The target was a DeoR family transcriptional regulator, the fatty acid and phospholipid biosynthesis regulator.

Target sequence: MKKKSKAQRQKELIDMLKTDPFYTDEELSSLFDVSIQTIRLDRMSLNIPELRERVKSIAETQSSKVKTLGVKEITGEIIDLSVGRLGISMLEVTQDMIYSKTNTLKDTYIFSLADSLAMAIIDAPKVIMRVANVKSFKLIEQQDRLIAKAEVYRNIDKKHYVKVVINNKAQEQIFRGKFIFEELD

Starting antibody Fv, with heavy (HC) and light (LC) chains each numbered sequentially: VH: DVQLVESGGGLVQPGGSRKLSCAASGFTFPGFDMHWVRQAPEMGLEWVAYIKLLSDKTYYGDTVKGRFTISRDNPKNTLFLQMTSLRSEDTAMYYCARHARSPFFPLYAMDYWGQGTSVTVSS VL: NIMLTQSPSSLAVSAGERVTMSCKSTQSLYSDKEQENLLAWYQQKPGQSPKLLIYWESTRASGVPDRFTGSGSGTDFTLTINSVQPEDLAVYYCHQGYKGYTFGGGTKLEIK

Predicted starting complex, target first:
Amino acid sequence: MKKKSKAQRQKELIDMLKTDPFYTDEELSSLFDVSIQTIRLDRMSLNIPELRERVKSIAETQSSKVKTLGVKEITGEIIDLSVGRLGISMLEVTQDMIYSKTNTLKDTYIFSLADSLAMAIIDAPKVIMRVANVKSFKLIEQQDRLIAKAEVYRNIDKKHYVKVVINNKAQEQIFRGKFIFEELD
Amino acid sequence: DVQLVESGGGLVQPGGSRKLSCAASGFTFPGFDMHWVRQAPEMGLEWVAYIKLLSDKTYYGDTVKGRFTISRDNPKNTLFLQMTSLRSEDTAMYYCARHARSPFFPLYAMDYWGQGTSVTVSS
Amino acid sequence: NIMLTQSPSSLAVSAGERVTMSCKSTQSLYSDKEQENLLAWYQQKPGQSPKLLIYWESTRASGVPDRFTGSGSGTDFTLTINSVQPEDLAVYYCHQGYKGYTFGGGTKLEIK
Repeated sequence: MKKKSKAQRQKELIDMLKTDPFYTDEELSSLFDVSIQTIRLDRMSLNIPELRERVKSIAETQSSKVKTLGVKEITGEIIDLSVGRLGISMLEVTQDMIYSKTNTLKDTYIFSLADSLAMAIIDAPKVIMRVANVKSFKLIEQQDRLIAKAEVYRNIDKKHYVKVVINNKAQEQIFRGKFIFEELD
Repeated sequence: DVQLVESGGGLVQPGGSRKLSCAASGFTFPGFDMHWVRQAPEMGLEWVAYIKLLSDKTYYGDTVKGRFTISRDNPKNTLFLQMTSLRSEDTAMYYCARHARSPFFPLYAMDYWGQGTSVTVSS
Repeated sequence: NIMLTQSPSSLAVSAGERVTMSCKSTQSLYSDKEQENLLAWYQQKPGQSPKLLIYWESTRASGVPDRFTGSGSGTDFTLTINSVQPEDLAVYYCHQGYKGYTFGGGTKLEIK
């Protein structure tokens, strides 16, 4: 078998980061079976900033594209958005979001993160939720980072069907939601 | 174009060993889970093995568990199936197949298949 | 282990006819995580490898003609070809991804 070229590896790296912009250099190193330094050089060659910088610079731009919600109605930060198709958002869990007696994240923040992202990716100005089908898999006990990924998987008439999955910092799935939104008017 | 090309088949005696390869091109191979599926002559499809993209988890069908090992080499875009303790009932066409996914989420179906490589176990 | 039983094992029809074939599972294929039945259908033309037609019971894969429709009820699933074309000559397999990965025995479709 021929070993893939540097150019081909870099093209695949771009594709991987489009799927999950939160892949760490360690994870990419494992996936491509190259050193972490090779991954860093690839990112530099491709003008891809480090993880923290990627998140900060993107979030401010993406929120302006949302049709269904005002900027202040979005929970967390939108990192990537293709209206009508998909989106990614992030929430840094802070102590004020934690129940004092259980030391677990308030479920209202988890649901709001999912709901606001699901609405944010809909290509229509006015929608209301008709159905929410949700399941929680893991508790969040202290400071963590939640990554929400949403896709529009079906459009029928004036109804938009959205799937949302939320992972914790360790990339464990903590929540899944399937939502049906209906356009008003 | 997505392509999956299997190789390494052929005639082998019972109890023997064989390693199959699958060369992938036209897609970002490291980002996909992969399968092996086999089809005995004039028979249906039988799932053989599954490997996740990080190679951290592998799964096997009951008929091959303990005898076959799935592995991958992401730098070379290659999937492998190491077969040992081969039996006549392992005679089949062996396909590699890509685990389907949406942009963010793995599915369960196999959206692209190679043309197969034939393994014959006969004395 | 989940077993899939397909029927009939073979059939022959004229071009333009409607064809229906069955896949029965020994247990539910409904994934609570996905809120979908994890059943797929594949087409294998003579001398070719399988191609994905349907997943999530009724969702057509990209590029699959509208004449192919999937449906189901409980543990019983159906693939329908509304107006069979000559190129639809193939063996059709159902497949589950709920626990492991199991294929049905196949239904051979011939065109008169």

Every structure and every effect on binding described here came from computation rather than experiment.

The first mutant carried glutamine in place of HC Thr28 and proline in place of LC Glu34. From what the model said, the pair likely diminished binding. In CDR-H1, the threonine had rested against target Glu12 and Met16 and hydrogen-bonded to Asp15. In CDR-L1, the glutamate had formed a salt bridge with target Lys163 and a backbone hydrogen bond to Lys178. The mutant could not be placed reliably, and the starting design remained the running best.

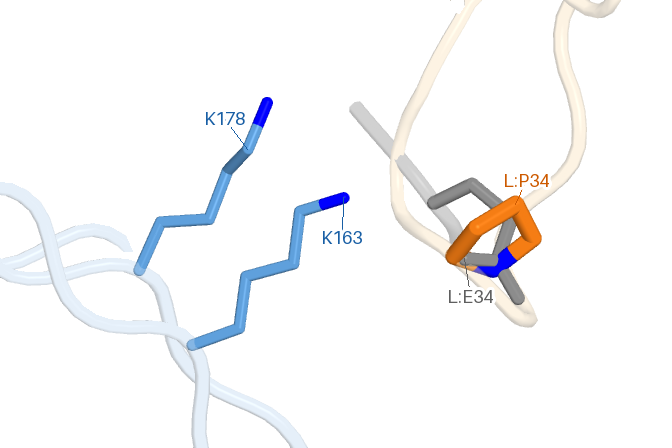
Proline in place of LC Glu34 near target Lys163 and Lys178, with the old side chain gray, the new one orange and target residues blue. Throughout, dashed lines are the polar contacts of just the one model drawn; the text follows the consensus of the predictions, so the two can differ.

Serine in place of HC Leu53 came with glutamine in place of LC Glu34. Computationally, this binder bound unfavorably compared with the running best. The CDR-H2 leucine had only grazed target Tyr23 and Leu31, while glutamine removed the charge that paired with target Lys163. That lost charge may have mattered, but no dependable complex emerged to show it.

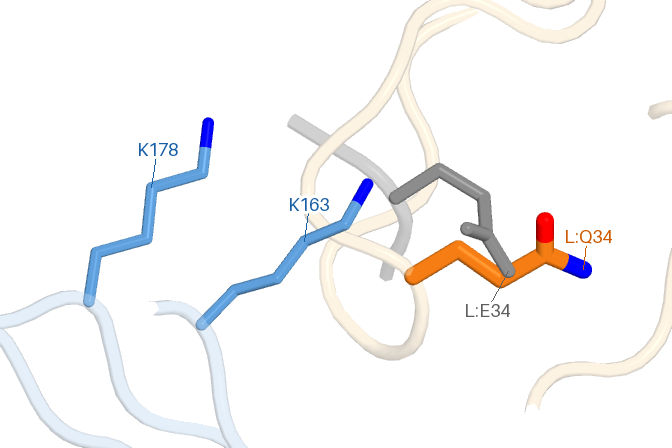
Glutamine in place of LC Glu34 near target Lys163 and Lys178.

Following the introduction of phenylalanine in place of HC Gly31 and tyrosine in place of HC Phe104, predicted binding was weaker. The glycine had just brushed target Met16, whereas the CDR-H3 phenylalanine had lain across two target strands, at Leu86 to Ile88 and Lys149 to Glu151. Both mutations added bulk, and the binder's position became uncertain.

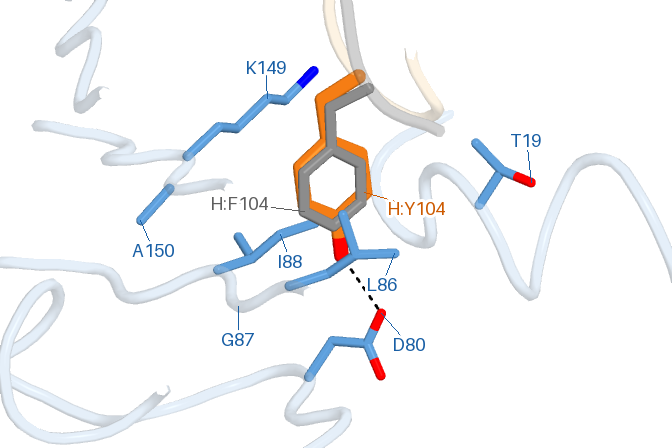
Tyrosine in place of HC Phe104 near target Leu86, Ile88 and Lys149.

Methionine in place of HC Pro103, together with tyrosine in place of LC Glu34, likely diminished binding according to the model. The proline had sat against target Leu86 and Glu151, and tyrosine could not reproduce the glutamate's salt bridge. The complex was again unresolved. Since LC Glu34 was never changed alone, its share in these losses stayed unknown.

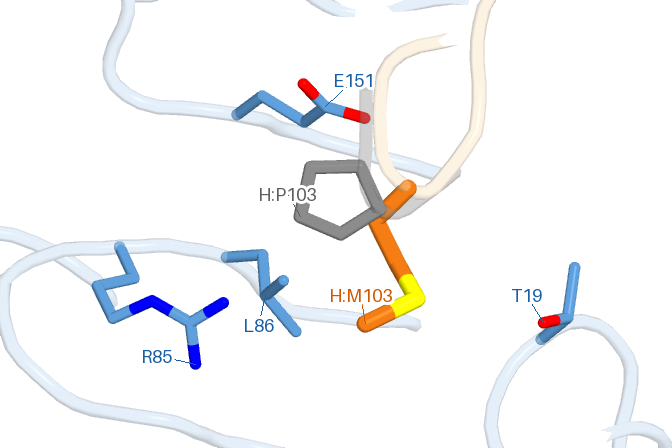
Methionine in place of HC Pro103 near target Leu86 and Glu151.

Computationally, the binder carrying isoleucine in place of LC Thr59 bound favorably and became the running best. Both residues made only glancing contact from CDR-L2 with target Arg154, so the contacts did not explain the gain.

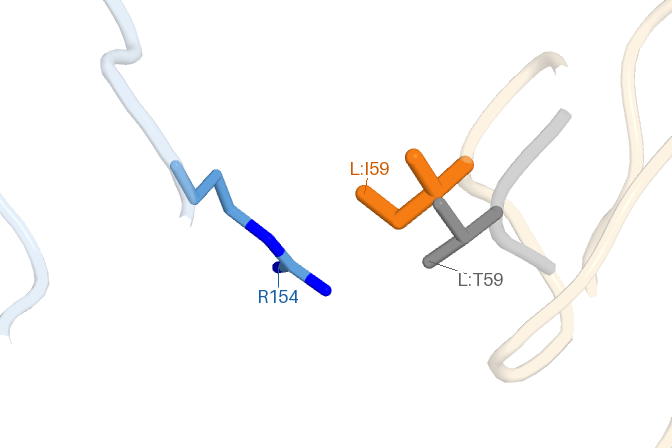
Isoleucine in place of LC Thr59 near target Arg154.

With isoleucine in place of HC Thr28 and lysine in place of HC Arg101, the binder was predicted to bind more strongly, and both mutations were kept. Isoleucine gave up the hydrogen bond to target Asp15 and lay against Asp15 and Met16, whose nonpolar side chain plausibly suited it. Neither residue at HC 101 touched the target consistently. Elsewhere, HC Phe105 reached target Val164, and LC Glu36 took over the salt bridge to target Lys163 from LC Glu34. Neither mutation could be credited alone.

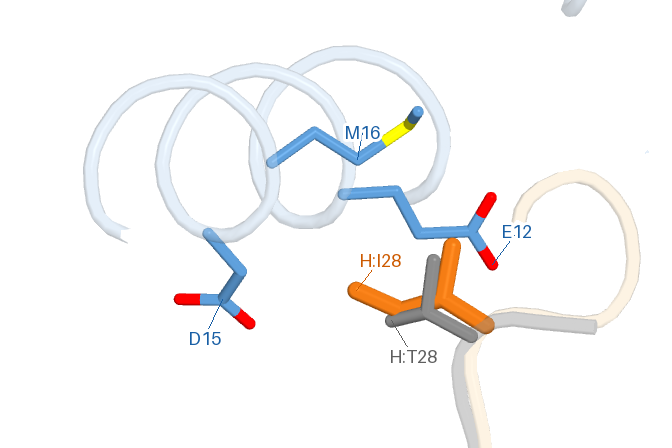
Isoleucine in place of HC Thr28 near target Glu12, Asp15 and Met16.

From what the model said, glycine in place of HC Ser102 likely diminished binding. The CDR-H3 serine had hydrogen-bonded to target Glu151, and glycine made no lasting contact. This suggested that the carboxylate benefited from a hydroxyl partner, although glycine may also have loosened the loop.

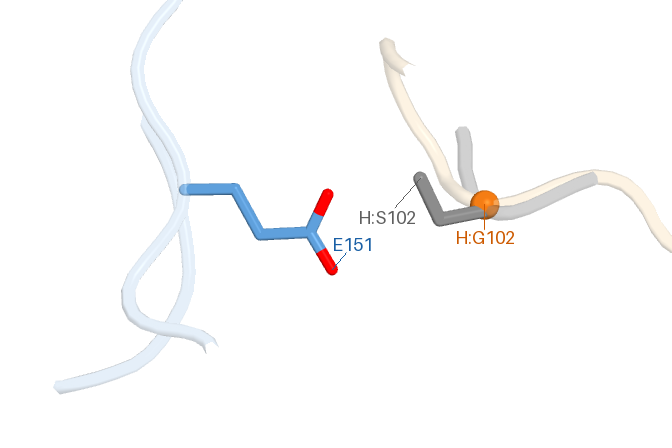
Glycine in place of HC Ser102 near target Glu151.

The binder carrying methionine in place of HC Leu54 and serine in place of HC Pro103 compared unfavorably with the running best in computed binding. Methionine kept the contact with target Leu31 and added Glu27. Serine left target Leu86, instead hydrogen-bonding to Arg85 and, through its backbone, to Glu151. HC Phe105 also lost target Val164, and several CDR-L1 contacts shifted. The new polar bonds may not have repaid the lost nonpolar packing.

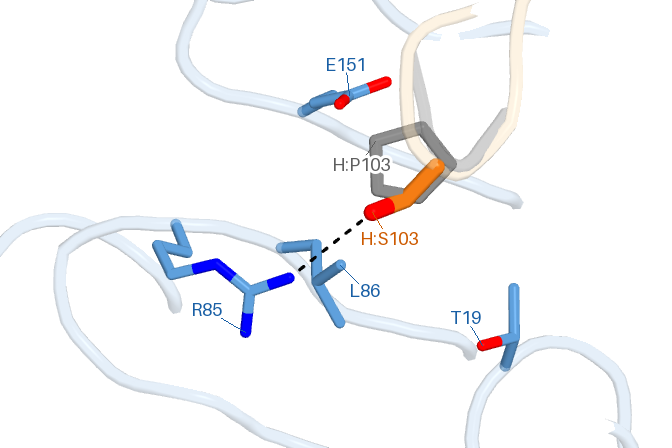
Serine in place of HC Pro103 near target Arg85, Leu86 and Glu151.

Following a single mutation, tyrosine in place of HC Phe104, the binder was expected to bind far more weakly. The ring had nestled among target Leu86, Ile88, Lys149, Ala150 and Glu151, and one added hydroxyl left no credible binding arrangement. The site perhaps lacked room or a partner for that polar group.

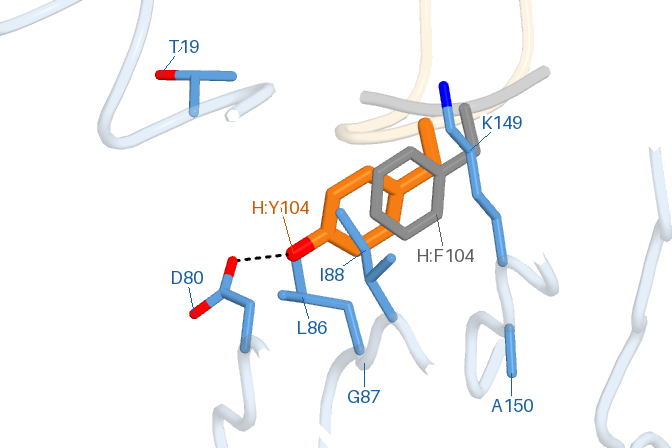
Tyrosine in place of HC Phe104 near target Leu86, Ile88 and Ala150.

Threonine in place of HC Ile28, combined with phenylalanine in place of HC Pro103, likely had little effect on binding in the model, and neither was kept. Threonine restored the hydrogen bond to target Asp15. Phenylalanine retained target Leu86, reached Lys18 and Thr19, and formed a backbone hydrogen bond to Glu151. HC 103 thus appeared to have room for a large ring, although the two mutations might have offset each other.

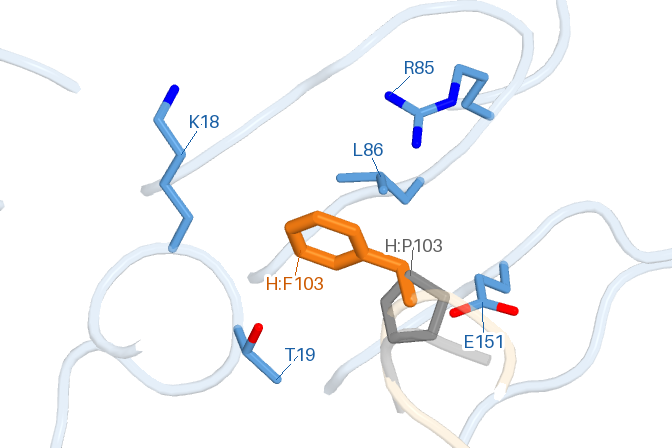
Phenylalanine in place of HC Pro103 near target Lys18, Thr19 and Leu86.

Computationally, the binder carrying leucine in place of HC Phe104 bound very unfavorably compared with the running best, and its placement was unreliable. Leucine was still hydrophobic, but presumably could not cover target Leu86, Ile88 and Ala150 as the flat ring had.

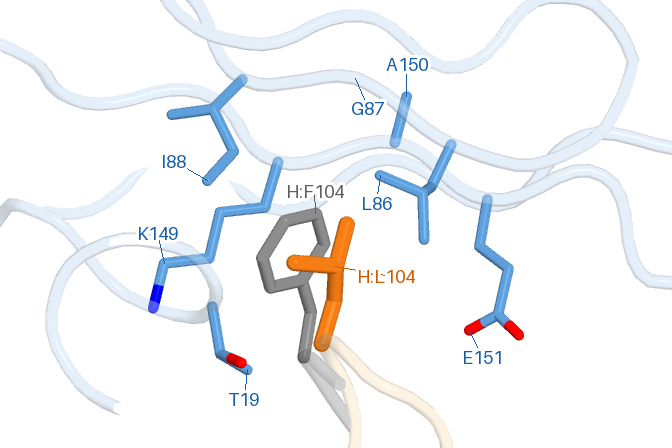
Leucine in place of HC Phe104 near target Leu86, Ile88 and Ala150.

With valine in place of HC Phe104, predicted binding was also far weaker, with no trustworthy complex. This short, branched side chain would have filled still less of the space on the target strands. Together, the three replacements suggested that the site required both the shape and the nonpolar character of phenylalanine.

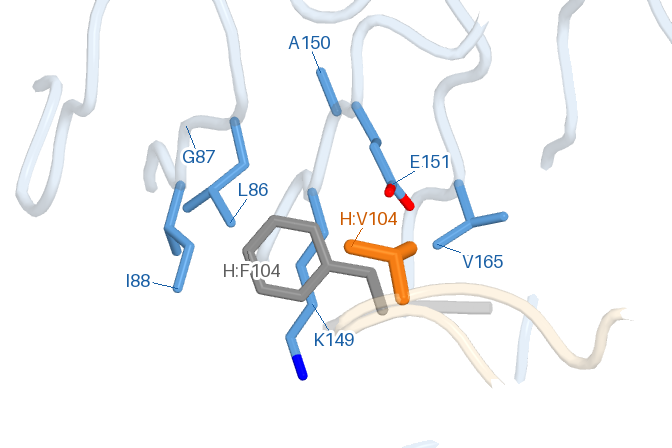
Valine in place of HC Phe104 near target Leu86, Ile88 and Ala150.

From what the model said, proline in place of LC Ile59 likely diminished binding. In the running best, the isoleucine had come to rest on target Tyr153, whereas proline held no consistent contact. Isoleucine's advantage over both threonine and proline may have reflected its longer nonpolar reach.

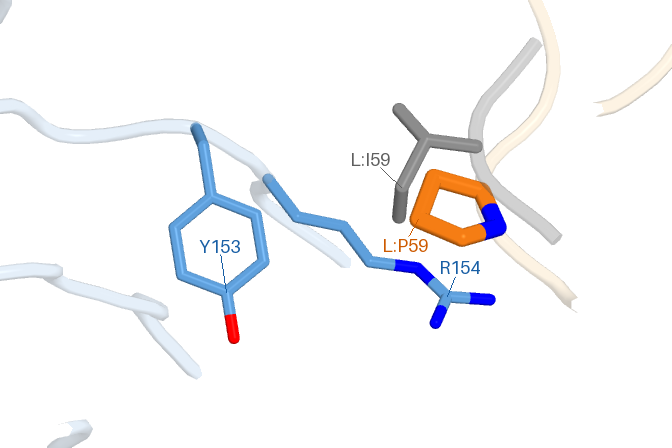
Proline in place of LC Ile59 near target Tyr153 and Arg154.

Computationally, the binder carrying tyrosine in place of LC Asp32 bound comparably to the running best, which stood unchanged. A salt bridge from CDR-L1 to target Lys135 gave way to packing against the same lysine. With a charged tip on a hydrocarbon stem, that lysine apparently accepted either partner.

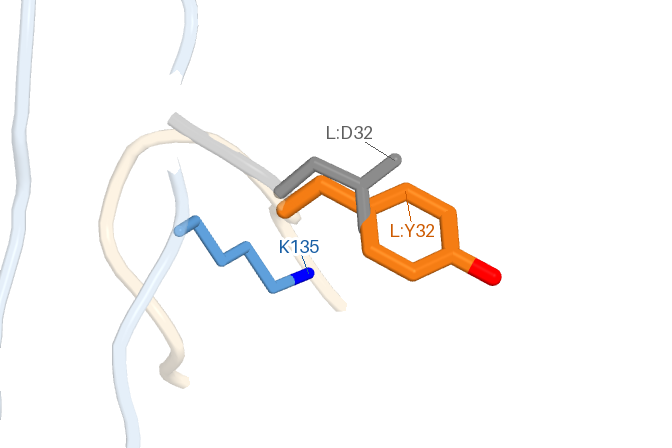
Tyrosine in place of LC Asp32 near target Lys135.

Following the introduction of aspartate in place of LC Lys33 and serine in place of LC Gln35, the binder was predicted to bind about as strongly as before, and neither was retained. Aspartate traded contact with target Gln173 for Phe137 and a salt bridge to Lys135. Serine still hydrogen-bonded to the side chain of target Asn133, but lost its backbone and the packing against Arg176. The salt bridge to target Lys163 passed from LC Glu36 to LC Glu34. Gains and losses seemingly balanced.

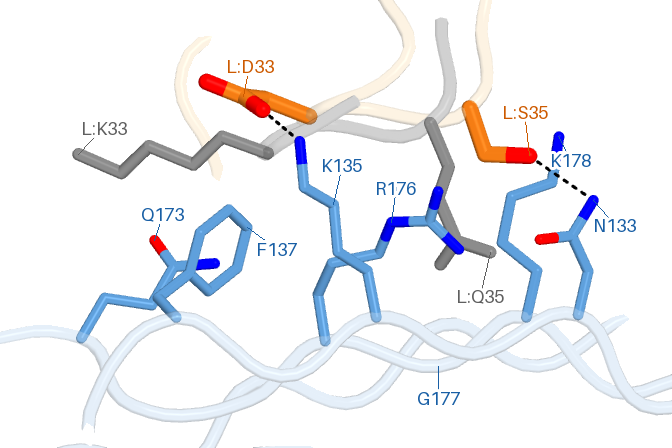
Aspartate in place of LC Lys33 and serine in place of LC Gln35 near target Asn133, Lys135 and Arg176.

Threonine in place of HC Ser102, together with leucine in place of LC Gln35, likely enhanced binding greatly according to the model, giving a new running best. Threonine preserved the hydrogen bond to target Glu151 and added packing, plausibly through its methyl group. Leucine surrendered the hydrogen bonds to target Asn133 but lay along Asn133, Arg176, Gly177 and Lys178, keeping the backbone bond to Lys178. LC Glu36 also settled against that lysine. Closer nonpolar contact was a plausible cause, though neither mutation was tested alone.

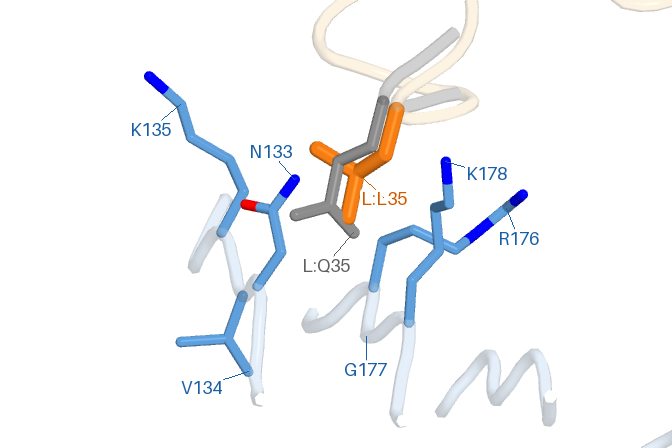
Leucine in place of LC Gln35 near target Asn133, Arg176, Gly177 and Lys178.

Computationally, the binder carrying arginine in place of HC Pro30 and phenylalanine in place of LC Glu36 bound very unfavorably compared with the running best. The proline had leaned on target Phe32, and the glutamate had formed salt bridges with target Lys163 and Lys178. Either a charge beside that ring or the loss of both bridges might have been responsible, but the complex was too uncertain to tell.

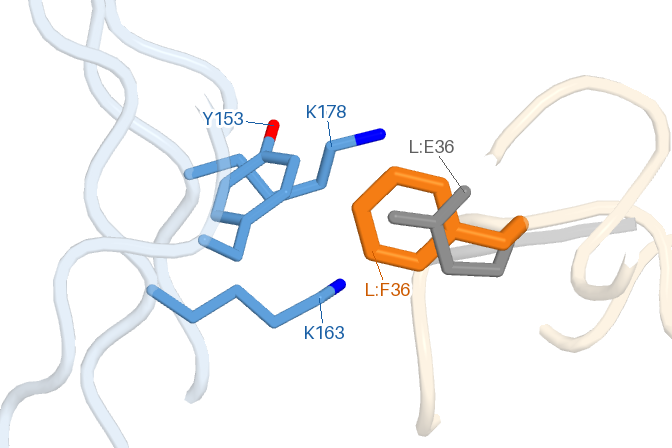
Phenylalanine in place of LC Glu36, overlaid on the earlier design's pose, near target Tyr153, Lys163 and Lys178.

The best design overall carried HC Ile28, Lys101 and Thr102 with LC Leu35 and Ile59. Its modelled interface was confident, and its predicted binding far surpassed that of the starting design.

Final sequence: VH: DVQLVESGGGLVQPGGSRKLSCAASGFIFPGFDMHWVRQAPEMGLEWVAYIKLLSDKTYYGDTVKGRFTISRDNPKNTLFLQMTSLRSEDTAMYYCARHAKTPFFPLYAMDYWGQGTSVTVSS VL: NIMLTQSPSSLAVSAGERVTMSCKSTQSLYSDKELENLLAWYQQKPGQSPKLLIYWESIRASGVPDRFTGSGSGTDFTLTINSVQPEDLAVYYCHQGYKGYTFGGGTKLEIK

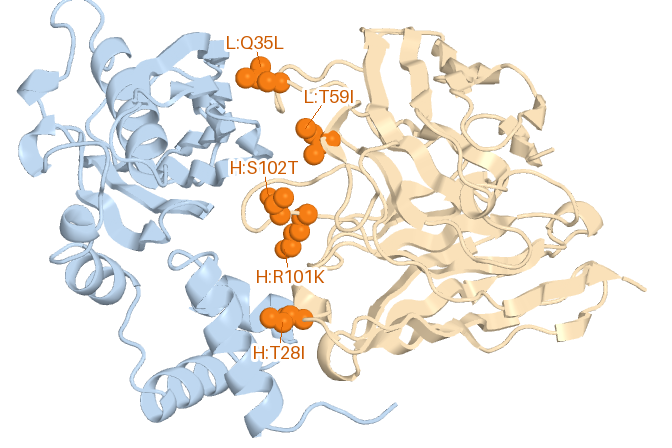
The whole final complex, with the target pale blue, the binder pale orange and side chains that differ from the start as orange spheres.

Against this target, the predictions most clearly favored phenylalanine at HC 104, over target Leu86, Ile88, Lys149 and Ala150, with a small hydroxyl-bearing residue at HC 102 for target Glu151. They also favored isoleucine at LC 59 beside target Tyr153 and Arg154. On the evidence of paired mutations only, nonpolar side chains suited HC 28 near target Met16, HC 103 over target Leu86 and LC 35 along target Arg176 to Lys178, while glutamates at LC 34 and 36 complemented the basic patch of target Lys163, Arg176 and Lys178. LC 32 and 33 appeared more tolerant. HC Phe105 on the target strands and HC framework residues 74 to 78, mainly at the target's N terminus, also carried the interface but were never varied.

The predictions argued against tyrosine, leucine or valine at HC 104, glycine at HC 102 and proline at LC 59. Less conclusively, they discouraged removing either CDR-L1 glutamate or placing arginine at HC 30.